The target is a DUF4238 domain-containing protein from Bacillales. Its site is mostly helical, a stretch of aliphatic and aromatic side chains bordered by charged ones.

Target sequence: MEKKRGQHYVWRYYLTSWTDDSGNLFCLRNNKLFPVNPKNIAKARDFYRLRNISRHEISIIEQGFIMDYWTEEIQQINKNWINMFTSVFRQKELLEHAGKWDDEKELKLDLIMNNLVEDFHSEIEEATLPYLDSLKSGNIDFLKSENGKFDFMFFLCLQYFRTNMIKNNVLKSFASGSLPISPTLIQNIWSVLYFILATNLAIALSSSSTFRVLMLRNISPVPFITGDQPVINTFADYSVYEEAKELELYYPLSPSLALLITNSNNHNSDQSIFDVQENGVTMYNNLIFNASDEQIYANDVTVLQSFIK

The starting design is a three-helix minibinder of 75 residues: LKFILMDMIEQMEEIAEDDEEEKEEIIELLEKYIELEESGDDDEENEEMEIEIFVQFMWMFLRFLFRKYKKKKKE

The predicted pose of the binder on its target:
Amino acid sequence: MEKKRGQHYVWRYYLTSWTDDSGNLFCLRNNKLFPVNPKNIAKARDFYRLRNISRHEISIIEQGFIMDYWTEEIQQINKNWINMFTSVFRQKELLEHAGKWDDEKELKLDLIMNNLVEDFHSEIEEATLPYLDSLKSGNIDFLKSENGKFDFMFFLCLQYFRTNMIKNNVLKSFASGSLPISPTLIQNIWSVLYFILATNLAIALSSSSTFRVLMLRNISPVPFITGDQPVINTFADYSVYEEAKELELYYPLSPSLALLITNSNNHNSDQSIFDVQENGVTMYNNLIFNASDEQIYANDVTVLQSFIK
Amino acid sequence: LKFILMDMIEQMEEIAEDDEEEKEEIIELLEKYIELEESGDDDEENEEMEIEIFVQFMWMFLRFLFRKYKKKKKE
Repeated sequence: MEKKRGQHYVWRYYLTSWTDDSGNLFCLRNNKLFPVNPKNIAKARDFYRLRNISRHEISIIEQGFIMDYWTEEIQQINKNWINMFTSVFRQKELLEHAGKWDDEKELKLDLIMNNLVEDFHSEIEEATLPYLDSLKSGNIDFLKSENGKFDFMFFLCLQYFRTNMIKNNVLKSFASGSLPISPTLIQNIWSVLYFILATNLAIALSSSSTFRVLMLRNISPVPFITGDQPVINTFADYSVYEEAKELELYYPLSPSLALLITNSNNHNSDQSIFDVQENGVTMYNNLIFNASDEQIYANDVTVLQSFIK
Repeated sequence: LKFILMDMIEQMEEIAEDDEEEKEEIIELLEKYIELEESGDDDEENEEMEIEIFVQFMWMFLRFLFRKYKKKKKE
């Protein structure tokens, strides 16, 4: 099997909710509208390829993102990300020192470096497929179990952090922030760091007594759109490189349905499904557009034409 | 990947003291890995299968650790 070079950062199956009978959806990129297949969008070459992370950089990850705020159990989960993504490089060092490293092992390392993270995302996506199908049918019952809730929240938080938009936003936040951490350092550790951030957020959301999962049902003629940043924080302004002070996650599921994870009192606590009219749909579509890196997607060209300058 | 997998198995065995369902899942994955290793074939298909088995185990291990976190928090 070859290296998996075209690596998607938006789940392909998710995008099929906007496709027509031919398997195509519409894309707006650089003020141009065109039909496209999900196979050909929201991907980049070697996007998840692993890099060696120095022992000094590991120490920074542990002290800055693992040790300060979390129980021993959560710390162990996050240290596991470090071990999974760096141990192969430590094994290489040991074998080189012993004179046992050869070209065959180098080829195996290269395959692992390129495919491991891509394959892990594929595993999580496969496990999430029945949950996405359930949500699209209006059924959130799997979220009542601890395992179902965690499994989906972890997928959702990974989808949030695994994208180019969030990576660049975090890099620029550190470049402009008060912390003396270079963007080069963040870029070097990002392949491990985003798993830690996703884990911490998923544990917080799945364990929260105040965050609820709501379904938004589109009763308007304007469809929900999606983009190359399909999970967004509705309180974030992605044009500024500072942390949002509030959290509410929005995830459009199809032209007619979207998911909202919120602790807001703006919704009746007895209801899990809320109708959204055209003004609300347009507001969420604007949030998706403003959070996108390069591309937005829809099942209909008319809704995308409103974003052409 | 073999050494990482064995370390994860050891951690799970130390923690999964009384959960027979989790033990059966671990055994099933271990059997798949042993079967692949015993083939002795180092072509690209076998190497890709090793990665696929490893990522299945990564996912199971994460869920296992989360379940233990939730159990301890309730105590």

Every structure and binding effect described here is computed, and none is measured.

## Round 1

What follows from lysine in place of Glu45, tryptophan in place of Gln56 and alanine in place of Phe66, all on binder helix 3? Predicted affinity is lower, and the binder cannot be placed reliably. Losing the ring that lay against target Phe150 and Ile203 may matter, but so may the other mutations. The start remains the reference, the best design so far.

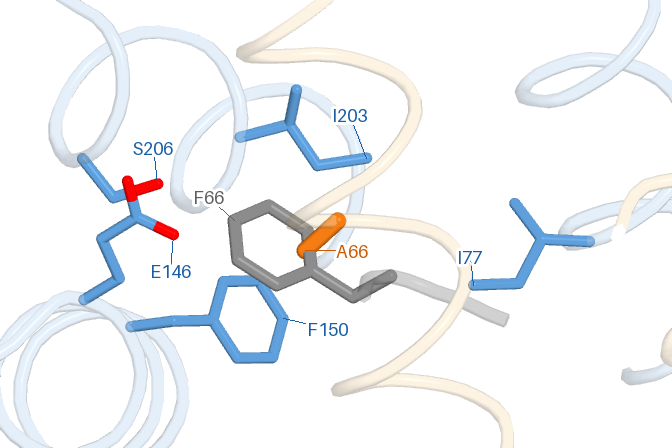
Alanine (new, orange) in place of Phe66 (old, gray), near target Phe150 and Ile203 (blue). Only one of the repeated predictions is pictured each time, with dashes for its possible hydrogen bonds; a bond that most other predictions lack is treated as absent in the text.

## Round 2

How does phenylalanine fare in place of Trp59, midway along helix 3? The modelled interaction gets weaker, with no dependable bound structure. Tryptophan spans target Phe120, Glu123, Ile124, Ala127, Asp151 and Phe154, a pocket probably too broad for the smaller ring.

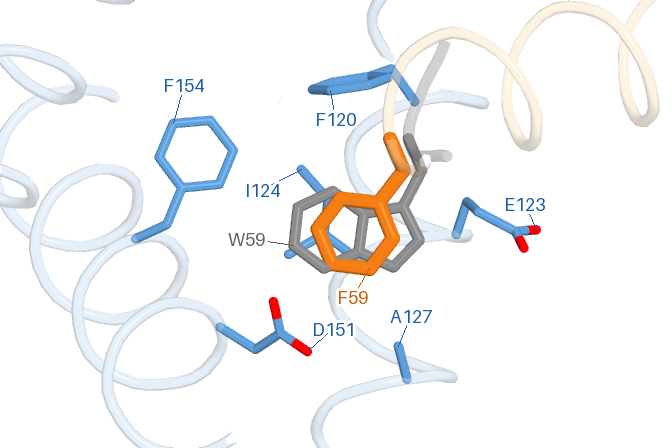
Phenylalanine in place of Trp59, with target Phe120, Ile124 and Phe154.

## Round 3

What about arginine in place of Gln11, asparagine in place of Glu47 and valine in place of Ile51? Predicted affinity drops, and the binder's position becomes uncertain. Gln11 and Glu47 only graze the target, whereas Ile51 rests on its Leu111, Ile112, Leu116 and Asp119. That makes the shorter valine a plausible, unproven cause.

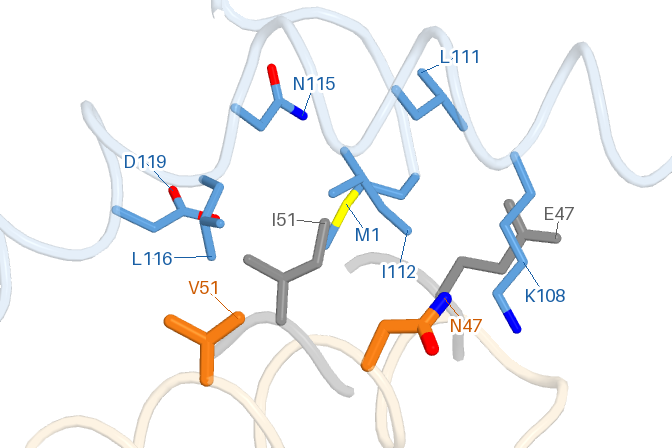
Valine in place of Ile51 and asparagine in place of Glu47, near target Leu111, Ile112 and Leu116.

## Round 4

On helix 2, what does glutamine do in place of Ile27? It raises predicted affinity, and this design becomes the reference. Neither residue keeps contact with the target. Elsewhere, binder Phe54 reaches target Met84 and binder Glu52 pairs with target Lys4, but the contacts offer no direct explanation.

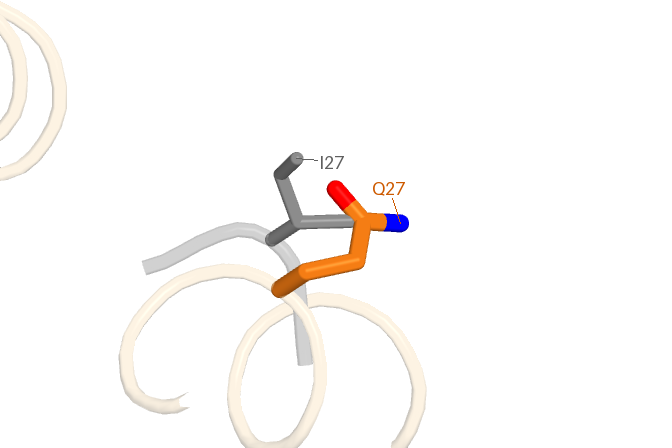
Glutamine in place of Ile27, with no target residue nearby.

## Round 5

Suppose helix 3 takes glutamate in place of Ile51, histidine in place of Met58 and tyrosine in place of Phe61? The modelled interaction gets far weaker. Glu51 leaves the target's leucine-rich patch and sits by the like charge of its Asp119. His58 hydrogen-bonds to target Asn80 but gives up Phe85 and Phe120, while Tyr61 keeps the old ring's contact. Polar groups on nonpolar surfaces are the likely problem.

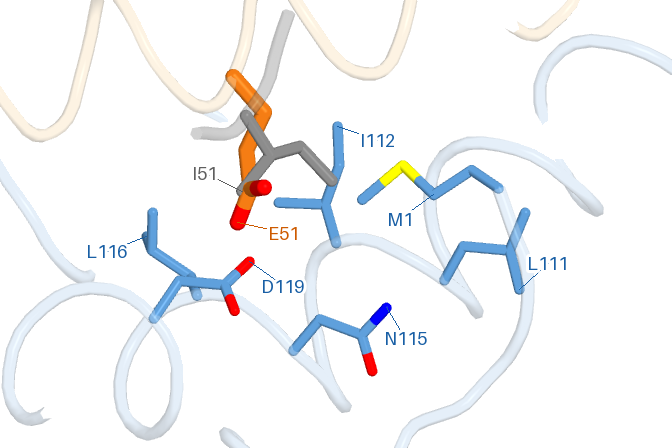
Glutamate in place of Ile51, with target Leu111, Leu116 and Asp119.

## Round 6

What comes of tyrosine in place of Phe66? Predicted affinity is about the same, so the reference stands. The ring still meets target Phe150 and adds Ile203, suggesting room for a hydroxyl but little reward.

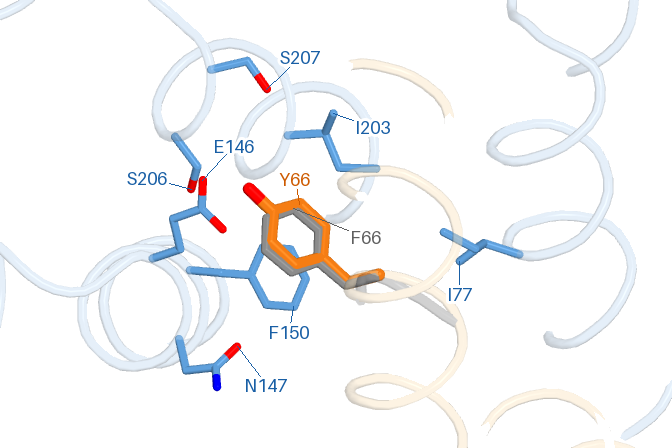
Tyrosine in place of Phe66, beside target Phe150 and Ile203.

## Round 7

And a charge reversal on helix 3, lysine in place of Glu52? The modelled interaction gets stronger, and the lysine is kept. Glutamate formed a salt bridge with target Lys4 but also lay near target Asp119. Lysine only brushes that aspartate, so relief from repulsion seems to outweigh the lost bridge.

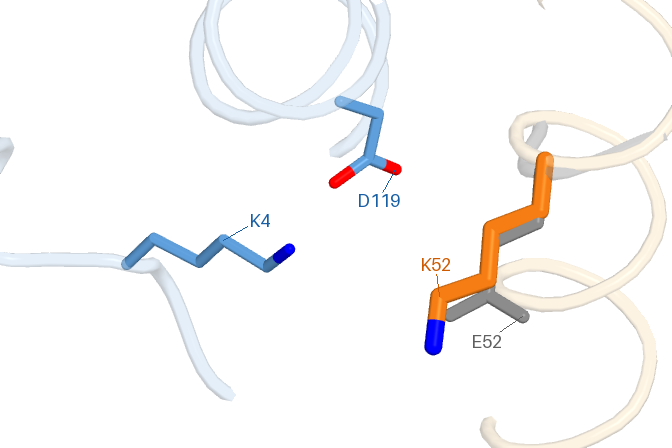
Lysine in place of Glu52, with target Lys4 and Asp119.

## Round 8

How does helix 3 take tyrosine in place of Phe54, methionine in place of Leu65 and tyrosine in place of Phe66? Predicted affinity is lower. Tyr54 retains target Met84 and Leu116, Met65 adds target Glu73 and Gln76, and Tyr66 adds target Ser206. Binder Leu1 slips off target Ile112, but contacts at the mutated positions do not explain the decline.

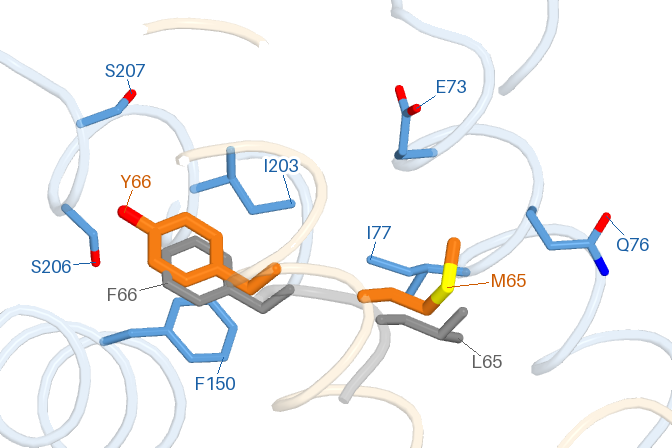
Tyrosine in place of Phe66 and methionine in place of Leu65, near target Ile77, Phe150 and Ile203.

## Round 9

What if methionine in place of Leu65 comes with methionine in place of Leu1 and arginine in place of Lys70? Predicted affinity is higher, and all three join the reference. The binder's Met1 keeps target Ile112 and adds a backbone hydrogen bond to Gln91. Met65 extends from target Ile77 to Gln76, and Arg70 turns a contact with target Glu146 into a salt bridge. Any of these could contribute.

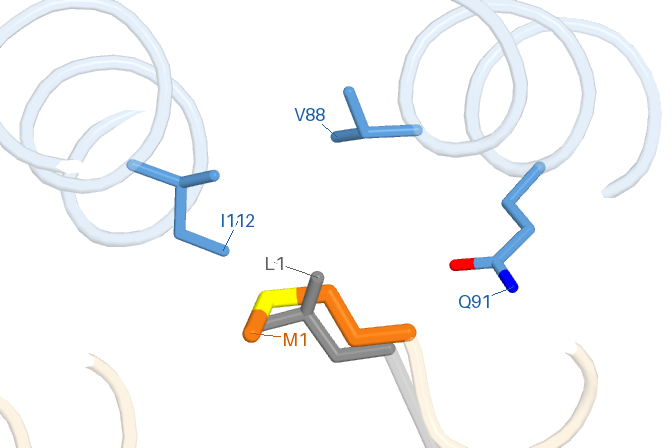
Methionine in place of Leu1, near target Val88, Gln91 and Ile112.

## Round 10

Where do proline in place of Ile51, valine in place of Met58 and asparagine in place of Lys73 lead? To a much weaker modelled interaction. Proline sheds nearly all of isoleucine's packing and, lacking a backbone NH, may distort helix 3. Val58 falls short of target Phe85, and Asn73 loses a faint contact with target Ser207.

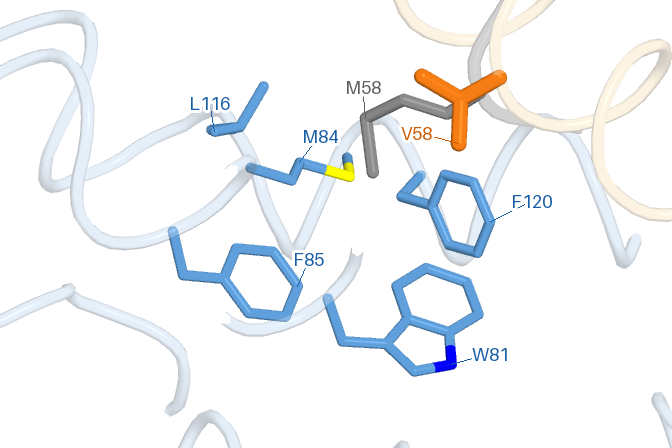
Valine in place of Met58, with target Met84, Phe85 and Phe120.

## Round 11

What does one extra carbon do, with isoleucine in place of Val55? Predicted affinity falls sharply. Valine sits against target Asp119 and Phe120, and isoleucine also reaches Met84, Leu116 and Glu123, while the binder's N-terminal end loses contacts. The added bulk may disturb how the binder seats, so touching more residues need not help.

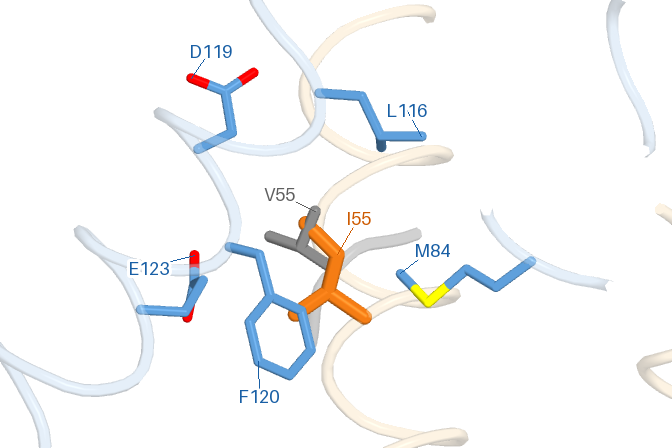
Isoleucine in place of Val55, among target Leu116, Asp119 and Phe120.

## Round 12

How about tryptophan in place of binder Met1, arginine in place of Glu48 and leucine in place of Gln56? The modelled interaction weakens greatly. Trp1 trades the hydrogen bond with target Gln91 for one with Ser87. Arg48 leaves target Leu111, and Leu56 scarcely reaches target Glu123, where glutamine rested. The blame cannot be apportioned.

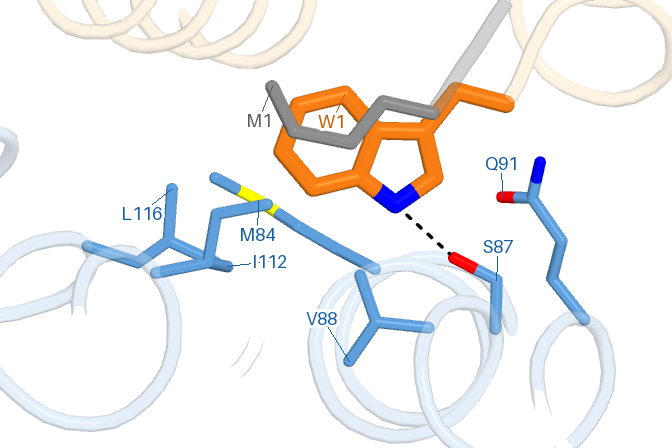
Tryptophan in place of binder Met1, near target Ser87, Gln91 and Ile112.

## Round 13

On helix 1, what happens with leucine in place of Met8? Predicted affinity hardly moves, and methionine stays. Leucine only skims target Met84, where methionine packed, so that contact appears dispensable on its own.

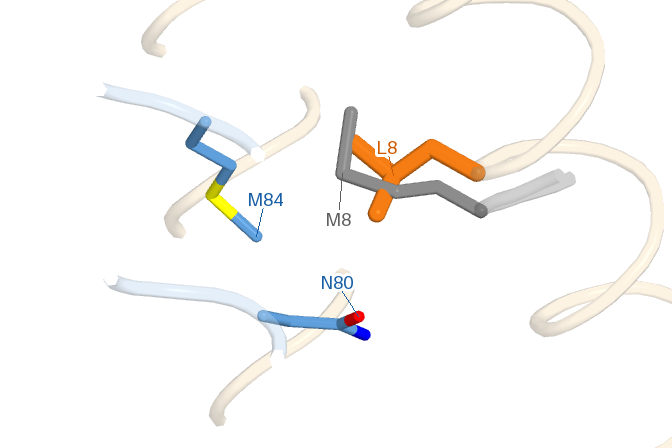
Leucine in place of Met8, with target Asn80 and Met84.

## Round 14

What results from tyrosine in place of Phe54, alanine in place of Val55 and tyrosine in place of Phe66? The modelled interaction gets stronger, giving a new reference. Tyr54 eases off target Leu116, Ala55 still meets target Asp119 and Phe120, and Tyr66 adds target Ser206. A tight space at position 55 would fit both this and the isoleucine result, though alanine is not tested alone.

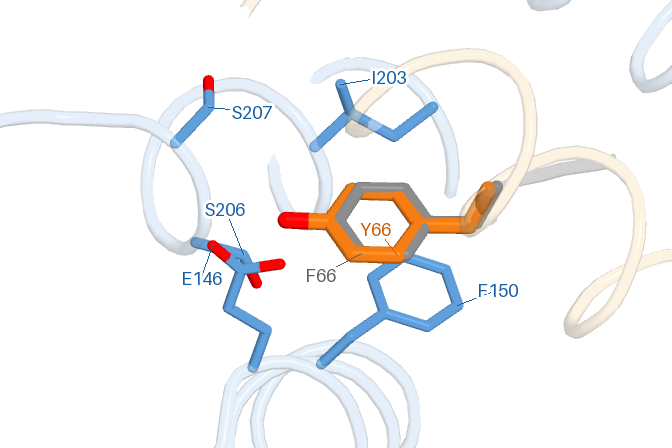
Tyrosine in place of Phe66, with target Phe150, Ile203 and Ser206.

## Round 15

How does helix 1 respond to glutamate in place of Met6, threonine in place of Met8 and glutamate in place of Gln11? Predicted affinity is far lower. Thr8 loses most of methionine's packing against target Asn80 and Met84, while positions 6 and 11 have little or no target contact either way. Since leucine was tolerated at position 8, the added polarity may be unsettling the binder's own fold.

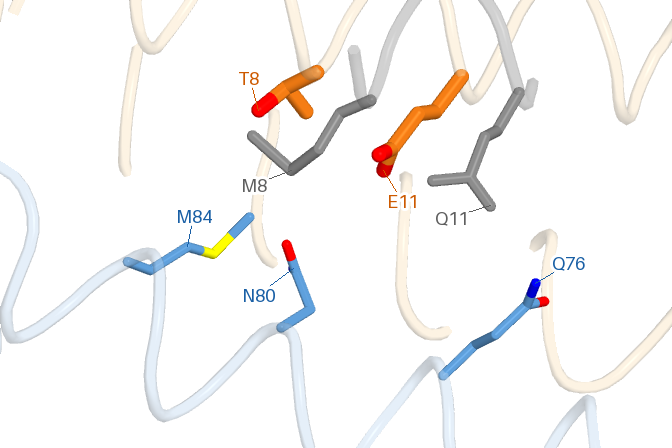
Threonine in place of Met8 and glutamate in place of Gln11, near target Gln76, Asn80 and Met84.

## Round 16

What is the effect of aspartate in place of Glu31, on helix 2? The modelled interaction is essentially unchanged, and glutamate stays. The charge is conserved, and neither side chain steadily engages the target.

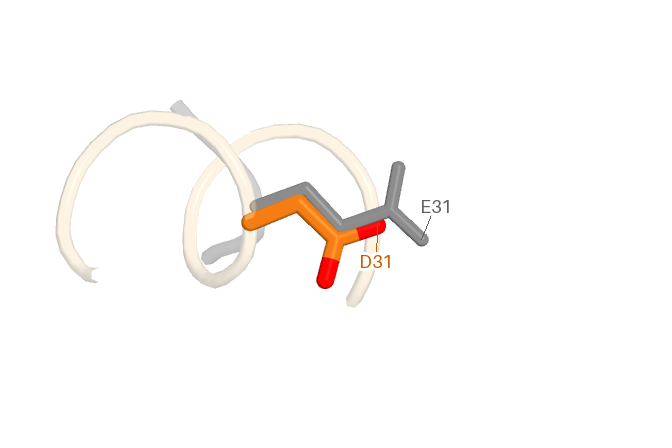
Aspartate in place of Glu31, with no target residue in range.

## Round 17

And valine in place of neighbouring Leu30? Predicted affinity stays level, so the mutation is not adopted. Both residues are nonpolar, and neither has a lasting target contact.

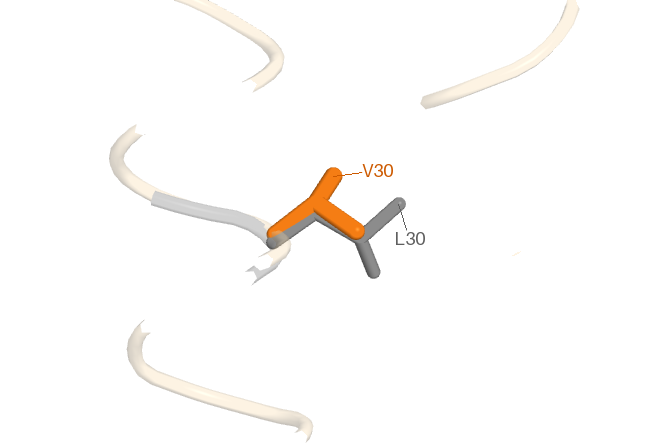
Valine in place of Leu30, with no target residue close by.

## What the target wants

The best design is the reference from round 14: MKFILMDMIEQMEEIAEDDEEEKEEIQELLEKYIELEESGDDDEENEEMEIKIYAQFMWMFLRFMYRKYRKKKKE

It carries Met1, Gln27, Lys52, Tyr54, Ala55, Met65, Tyr66 and Arg70. Its predicted affinity is far higher than the start's, and its interface is modelled with confidence.

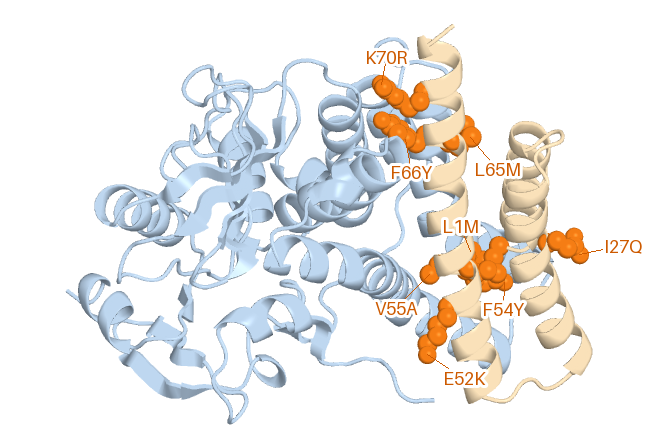
The final complex, with the target pale blue, the binder pale orange and the changed side chains as orange spheres.

The predictions favor a nonpolar face on binder helix 3. It puts Ile51 on target Leu111, Ile112 and Leu116, Met58 against target Phe85 and Phe120, and the large Trp59 in the pocket by target Ile124 and Phe154. Binder Leu62, Met65 and aromatic rings at 66 and 69 extend that face, with Met1, Ile4 and Met8 alongside on target Met84.

They also favor a small side chain at binder position 55, glutamine at 27, and positive charges near target acids: Lys52 by Asp119, Arg63 by Asp151 and Arg70 by Glu146. They disfavor a smaller ring at 59 and extra bulk at 55. On the less certain evidence of combined mutations, they also disfavor shorter or polar residues at 51 and 58, proline within helix 3, alanine at 66, and polar replacements for helix 1's methionines.